The starting design was an antibody Fv modelled against a YbaK/aminoacyl-tRNA synthetase-associated domain-containing protein from Weissella, possibly a single domain of it. All structures and binding outcomes here were predicted, and none were measured.

Target sequence: MSLVAGTVVFTRGDQSFFLVTEQAPRARFYTVKMHKHKNETALGSLLTGFKSDLGLSIENLRLSELAVWHDASLQVGPISLFTFTPVNIEAIDFERLHAVGLAFMNARDVRELLKSVDMTAVAGFDEGKH

Starting design: VH: QVELVQSGAEVKKPGESLKISCKGSGYTSRIAAFGWVRQAPGKGLEWMGIIFPSDGDIRYSPSFQGQVTISADKSISTAYLQWSSLKASDTAMYYCATKLLGEYVLKYWGQGTLVTVSS VL: DIALTQPASVSGSPGQSITISCTGTSSVNIEDLYVSWYQQHPGKAPKLMIYDDDERPSGVSNRFSGSKSGNTASLTISGLQAEDEADYYCSSFDDDSYKAVFGGGTKLTVL

HC and LC mark the antibody's heavy and light chains, and residues with neither label belong to the target. Numbering runs sequentially along each chain rather than following an antibody scheme.

The heavy chain sat against two helices. HC Lys99 formed a salt bridge with target Asp53, HC Asp55 formed one with target Lys51, and the backbone of HC Gly102 hydrogen bonded to target Asp53 and to the backbone of Lys33, on a strand. The light chain covered the basic stretch from target Lys33 to Lys36.

## Trial 1: CDR-H2 and CDR-L1

Together, HC Ser54Val, HC Asp55Glu and LC Tyr34Ser greatly reduced predicted affinity relative to the starting design. HC Ser54 had rested against target Leu54 and Arg96, HC Asp55 had paired with Lys51, and LC Tyr34 had lain against Lys33 and Lys36. The variant could not be placed reliably on the target. A branched valine, a longer acid or the missing ring could each have spoiled the fit, and the starting design remained the working design.

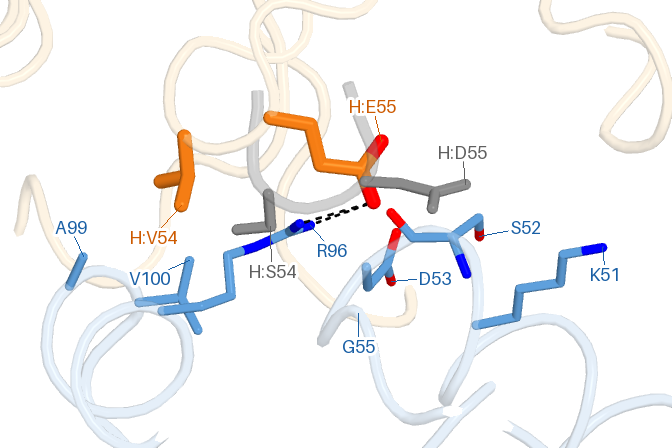
HC Ser54Val and HC Asp55Glu near target Lys51, Ser52 and Arg96, with old side chains in gray, new ones in orange and target residues in blue. The close-ups each come from a single predicted structure, whose polar contacts are dashed; some don't hold up in repeat predictions, and the text doesn't count them.

## Trial 2: CDR-H1, CDR-L1 and CDR-L3

HC Ser29Phe, LC Asp32Phe and LC Tyr98Ser severely impaired modelled binding and were dropped. HC Ser29 had touched target Val100, LC Asp32 had only grazed Lys36 and His37, and LC Tyr98 had leaned on Thr48. No dependable complex emerged. Crowding by the new rings and loss of the tyrosine's packing were both plausible causes.

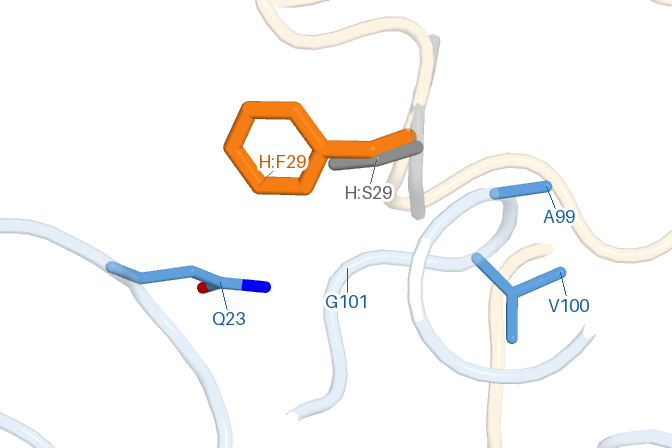
HC Ser29Phe beside target Gln23, Ala99, Val100 and Gly101.

## Trial 3: CDR-H2 and CDR-L3

Given HC Phe52Asn and LC Tyr98Asn, the variant was expected to bind far less well than the working design. The rings had covered target Ser52 and Thr48, respectively, about a helical turn apart. Small, polar asparagines may have covered that surface poorly, but the variant's position was too uncertain to tell. Neither change was kept.

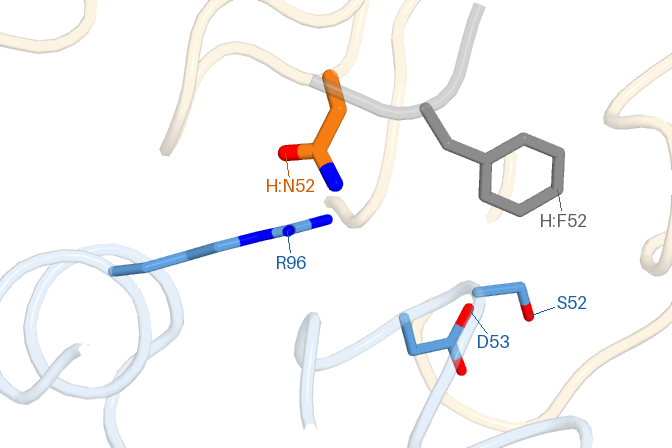
HC Phe52Asn with target Ser52, Asp53 and Arg96.

## Trial 4: HC position 103

The HC Glu103Trp substitution sharply lowered predicted affinity and was discarded. This CDR-H3 glutamate had made no consistent contact with the target, and the variant had no trustworthy placement, so contacts did not explain the result.

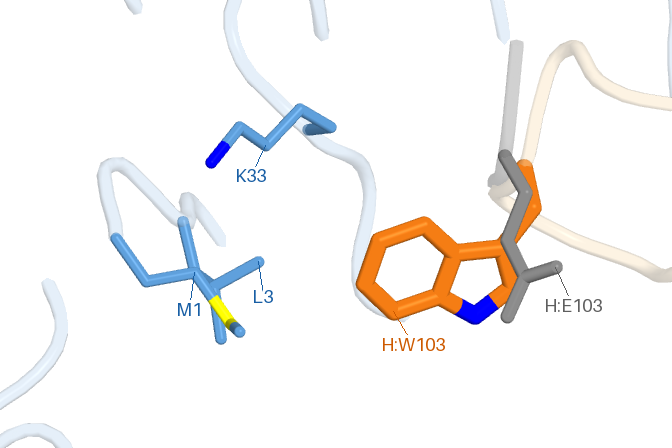
HC Glu103Trp near target Met1, Leu3 and Lys33.

## Trial 5: LC position 34

LC Tyr34Ser alone badly weakened modelled binding, leaving the working design unchanged. The CDR-L1 tyrosine had packed against target Lys33 and Lys36 and hydrogen bonded to the backbone of Met34. With serine, no clear binding arrangement was found. Aromatic rings sit well along lysine's hydrocarbon stem, and the starting design apparently relied on that support. This change could have been enough to account for trial 1.

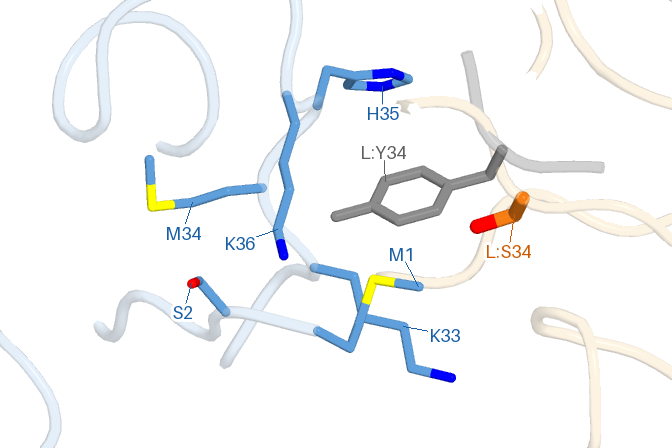
LC Tyr34Ser beside target Lys33, Met34, His35 and Lys36.

## Trial 6: CDR-H3 and CDR-L2

With HC Leu101Gln and LC Asp52Tyr, the variant was expected to surpass the working design in binding, and both changes were carried forward. HC Leu101 had touched target Asp53 and Val100. Glutamine lay against Asp53 and Leu54 and hydrogen bonded to the Val100 backbone, which a leucine side chain cannot do. LC Tyr52 stayed against target Lys33 but gave up the aspartate's salt bridge. An amide probably suited the partly polar site, and a ring may have covered more of the lysine, though their contributions were not separated.

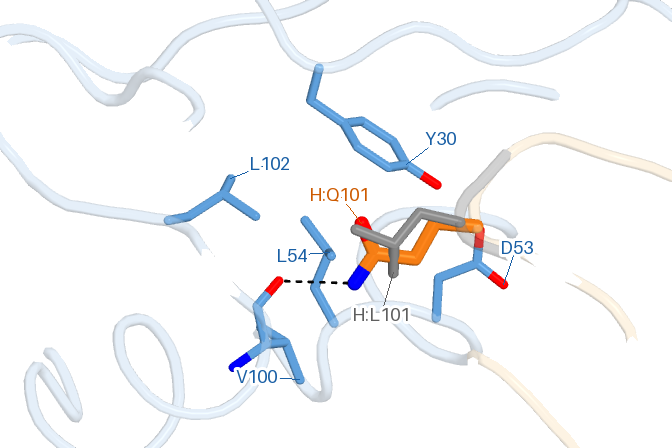
HC Leu101Gln among target Tyr30, Asp53, Leu54, Val100 and Leu102.

## Trial 7: LC position 34

Applied to this working design, the LC Tyr34Ser substitution enhanced predicted affinity and was kept. Tyrosine had spanned target Lys33, His35 and Lys36 and bonded to the Met34 backbone. Serine instead settled against His35, hydrogen bonding to it through side chain and backbone.

Nearby contacts shifted too. LC Tyr52 gained a hydrogen bond to the target Lys33 backbone as HC Tyr104 let go of that residue, LC Asp54 replaced LC Asp53 in pairing with Lys36, and LC Asp32 reached His37. The contrast with trial 5 suggested that the trial 6 changes, perhaps the new tyrosine especially, had opened another way to hold this loop.

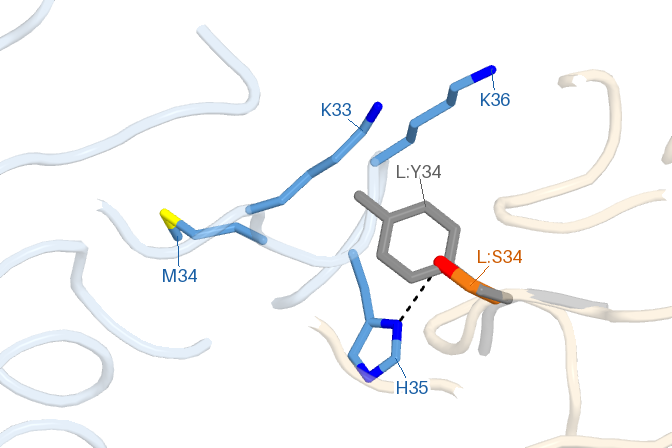
LC Tyr34Ser with the target segment from Lys33 to Lys36.

## Trial 8: CDR-H2, CDR-H3 and CDR-L3

HC Asp55Phe, HC Gly102Ser and LC Asp95Glu greatly impaired computed binding, and none was retained. Phenylalanine removed the charge that had paired with target Lys51. Serine added a side chain where the glycine backbone had bonded to target Lys33 and Asp53. LC Asp95 had engaged target His35 and Lys38 while lying near the like-charged Glu40, a balance that a longer acid might upset. Without a reliable complex, these explanations stayed tentative.

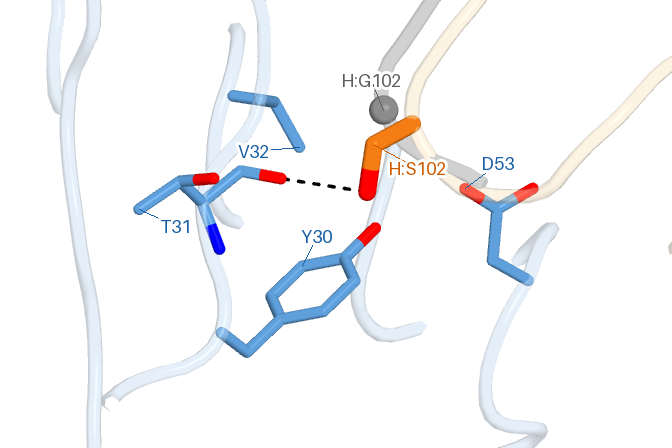
HC Gly102Ser near target Tyr30, Thr31, Val32 and Asp53.

## Trial 9: HC position 103

Given HC Glu103Trp on the updated background, the variant was expected to fall far short of the working design in binding, and glutamate stayed. As in trial 4, there was no steady contact to lose and no credible placement afterward. The bulky indole may have disturbed CDR-H3 next to the backbone bonds of HC Gly102.

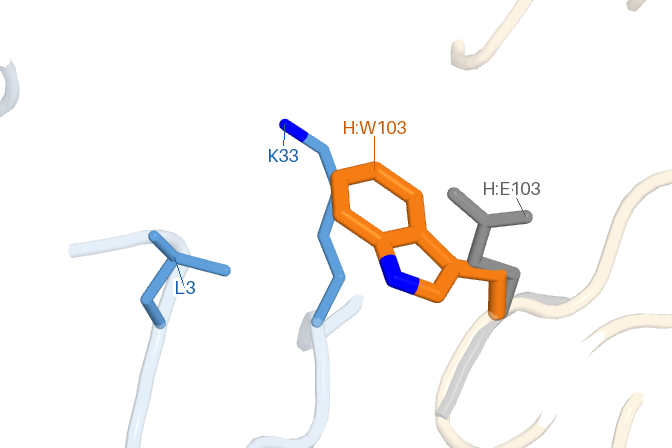
HC Glu103Trp with target Leu3 and Lys33.

## Trial 10: HC position 54

The HC Ser54Tyr substitution reduced predicted affinity and was not adopted. This CDR-H2 serine had touched target Leu54 and hydrogen bonded to the Asp53 backbone, whereas tyrosine reached across to Arg96, Ala99 and Val100. HC Asp55 lost its salt bridge to target Lys51, and HC Gln101 came away from Leu54. The larger residue seemed to displace its neighbours, at a cost that new light chain contacts with target Met34 and Lys36 did not repay.

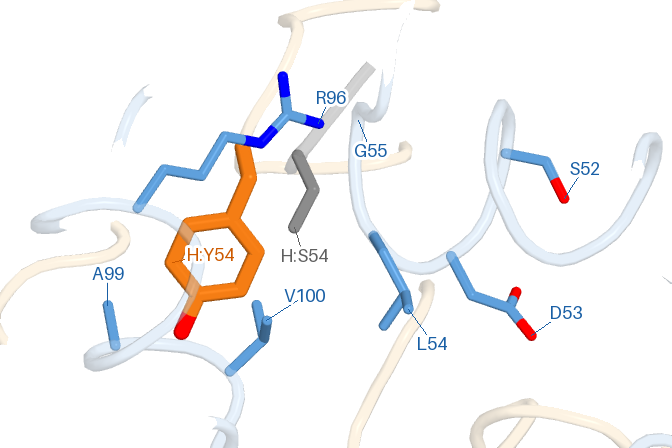
HC Ser54Tyr among target Asp53, Leu54, Arg96, Ala99 and Val100.

## Trial 11: CDR-H3

HC Lys99Asn, HC Gly102Ala and HC Tyr104Ile severely weakened modelled binding and were set aside. Asparagine could not preserve the salt bridge to target Asp53, alanine added a methyl group where the backbone had closely approached Lys33 and Asp53, and isoleucine replaced a ring that had rested on His35. The variant had no well-defined position, and any of these changes could have been responsible.

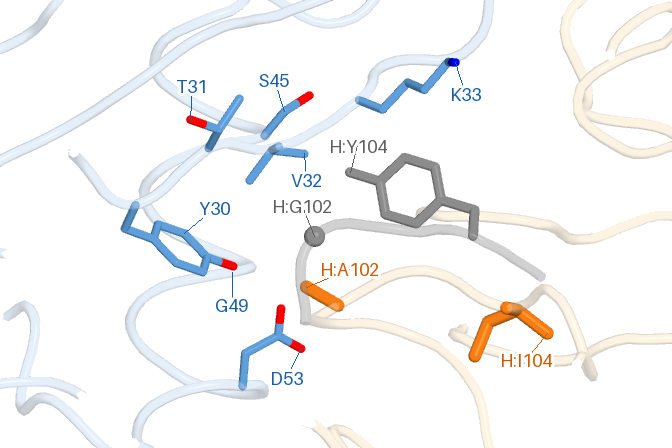
HC Gly102Ala and HC Tyr104Ile, overlaid on the earlier design's pose, near target Val32, Lys33 and Asp53.

## Trial 12: CDR-H2 and CDR-L2

With HC Phe52Tyr, LC Tyr52Lys and LC Glu55Asp, expected binding fell far below that of the working design, which was left as it was. HC Phe52 had covered target Ser52, while both light chain residues had held Lys33, the tyrosine by packing and a hydrogen bond and the glutamate by a salt bridge. No convincing complex was obtained. Putting a positive charge beside that lysine while shortening its acidic partner was a likely source of trouble.

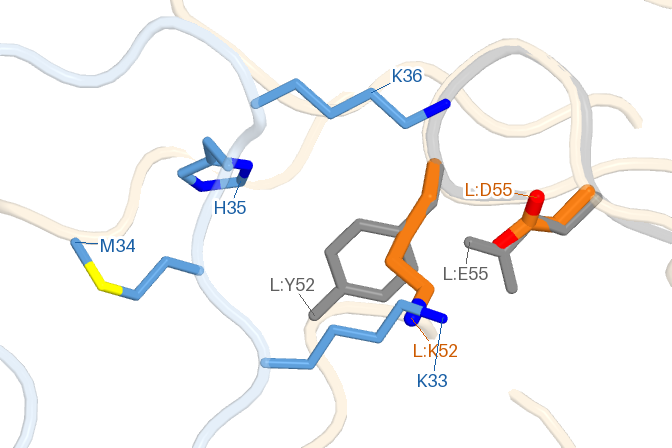
LC Tyr52Lys and LC Glu55Asp, overlaid on the earlier design's pose, beside target Lys33 to Lys36.

## Trial 13: CDR-H2 and CDR-L3

The HC Phe52Tyr, HC Ser54Ala and LC Asp96Ser substitutions raised predicted affinity, and all entered the working design. HC Tyr52 still covered target Ser52, and HC Ala54 still touched Leu54, without serine's hydrogen bond. LC Ser96 made no lasting contact, shedding both a salt bridge to target Lys38 and a like-charge approach to Glu40. Elsewhere, HC Tyr104 gained contact with target Met34, while HC Ser29 left Val100 and LC Phe93 lost its backbone bond to His35.

Relief of charge repulsion may have helped, but the contacts gave no clear explanation. The tolerance of HC Tyr52 here also pointed toward the light chain changes as the problem in trial 12.

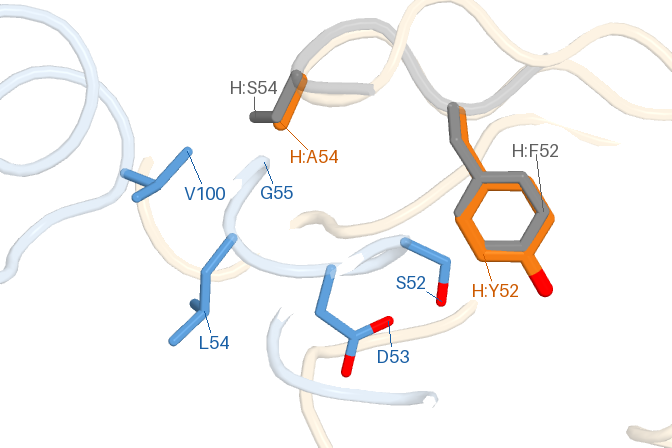
HC Ser54Ala and HC Phe52Tyr beside target Ser52, Asp53 and Leu54.

## Trial 14: CDR-H1 and CDR-L1

HC Ala32Gln and LC Glu31Tyr greatly impaired predicted binding and were dropped. HC Ala32 had sat directly against target Asp53, whereas LC Glu31 had merely brushed His37. Glutamine may have overfilled the space around Asp53, although the variant could not be positioned with confidence and neither change was tried alone.

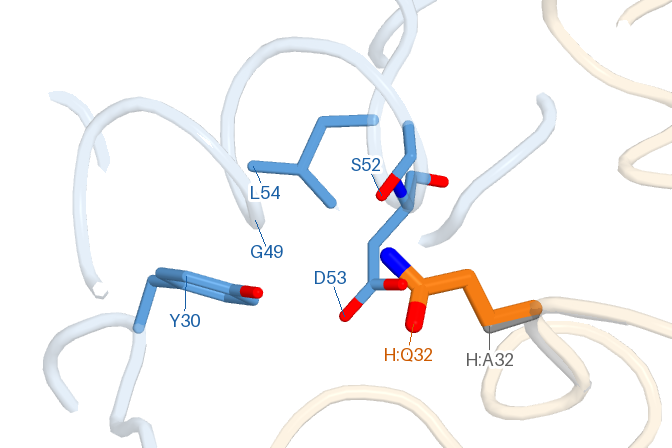
HC Ala32Gln, overlaid on the earlier design's pose, near target Tyr30, Ser52, Asp53 and Leu54.

## Trial 15: HC and LC position 52

Given the reversions HC Tyr52Phe and LC Tyr52Asp, the variant was expected to fall short of the working design in binding, so both tyrosines stayed. HC Phe52 kept the contact with target Ser52. LC Asp52 did not recover its original salt bridge, and contacted target Met1 and Lys36 where tyrosine had held Lys33. HC Tyr104 moved from target Met34 back to Lys33, and LC Ser34 lost its backbone bond to His35. This partial undoing of the trial 7 arrangement suggested, without proving, that the light chain change mattered more.

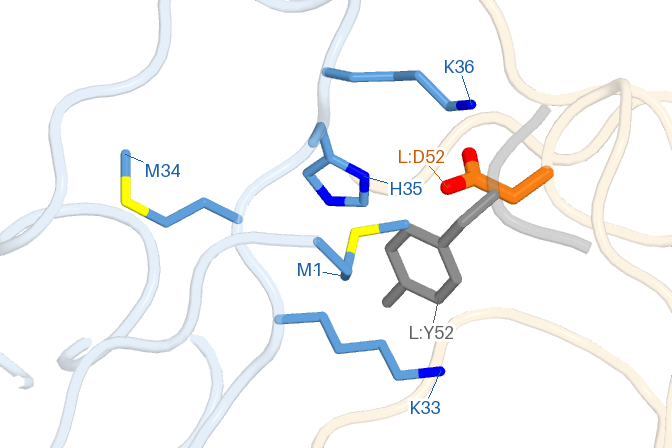
LC Tyr52Asp with target Met1 and the segment from Lys33 to Lys36.

## The final design and what the predictions favored

The best design came from trial 13, and its predicted binding was far better than that of the start, with a confidently modelled interface. It carried HC Phe52Tyr, HC Ser54Ala, HC Leu101Gln, LC Tyr34Ser, LC Asp52Tyr and LC Asp96Ser.

Final design: VH: QVELVQSGAEVKKPGESLKISCKGSGYTSRIAAFGWVRQAPGKGLEWMGIIYPADGDIRYSPSFQGQVTISADKSISTAYLQWSSLKASDTAMYYCATKLQGEYVLKYWGQGTLVTVSS VL: DIALTQPASVSGSPGQSITISCTGTSSVNIEDLSVSWYQQHPGKAPKLMIYYDDERPSGVSNRFSGSKSGNTASLTISGLQAEDEADYYCSSFDDSSYKAVFGGGTKLTVL

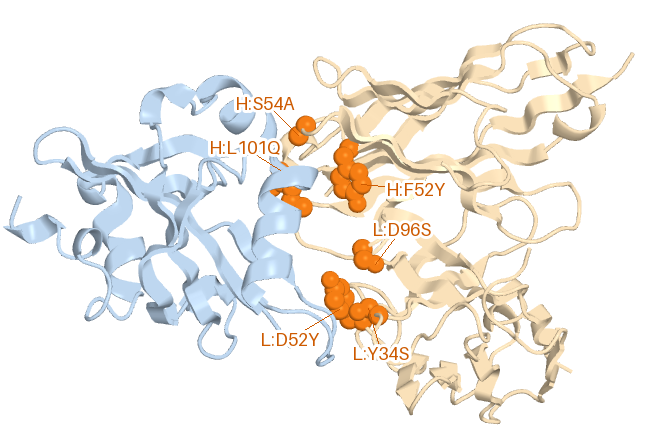
The whole final complex, with the target in pale blue, the binder in pale orange and side chains that differ from the start as orange spheres.

Around target Asp53, the predictions favored a close, polar fit: a positive charge at HC Lys99, an amide at HC Gln101, an unobstructed backbone at HC Gly102 and a small side chain at HC Ala32. Along the same helix, they favored an acid at HC Asp55 facing Lys51, rings at HC Tyr52 and LC Tyr98 over Ser52, and a small residue at HC position 54. Most of these preferences were inferred from grouped changes.

From target Lys33 to Lys36, the favored arrangement combined rings at LC Tyr52 and HC Tyr104, acids at LC Asp54 and LC Glu55 for the lysines, and hydrogen bonds to His35 from LC Ser34 and LC Asp95. That serine helped only once HC Gln101 and LC Tyr52 were present.

The predictions argued most directly against tryptophan at HC position 103 and tyrosine at HC position 54. More tentatively, they disfavored crowding target Asp53, stripping the rings from its helix and placing a positive charge beside target Lys33.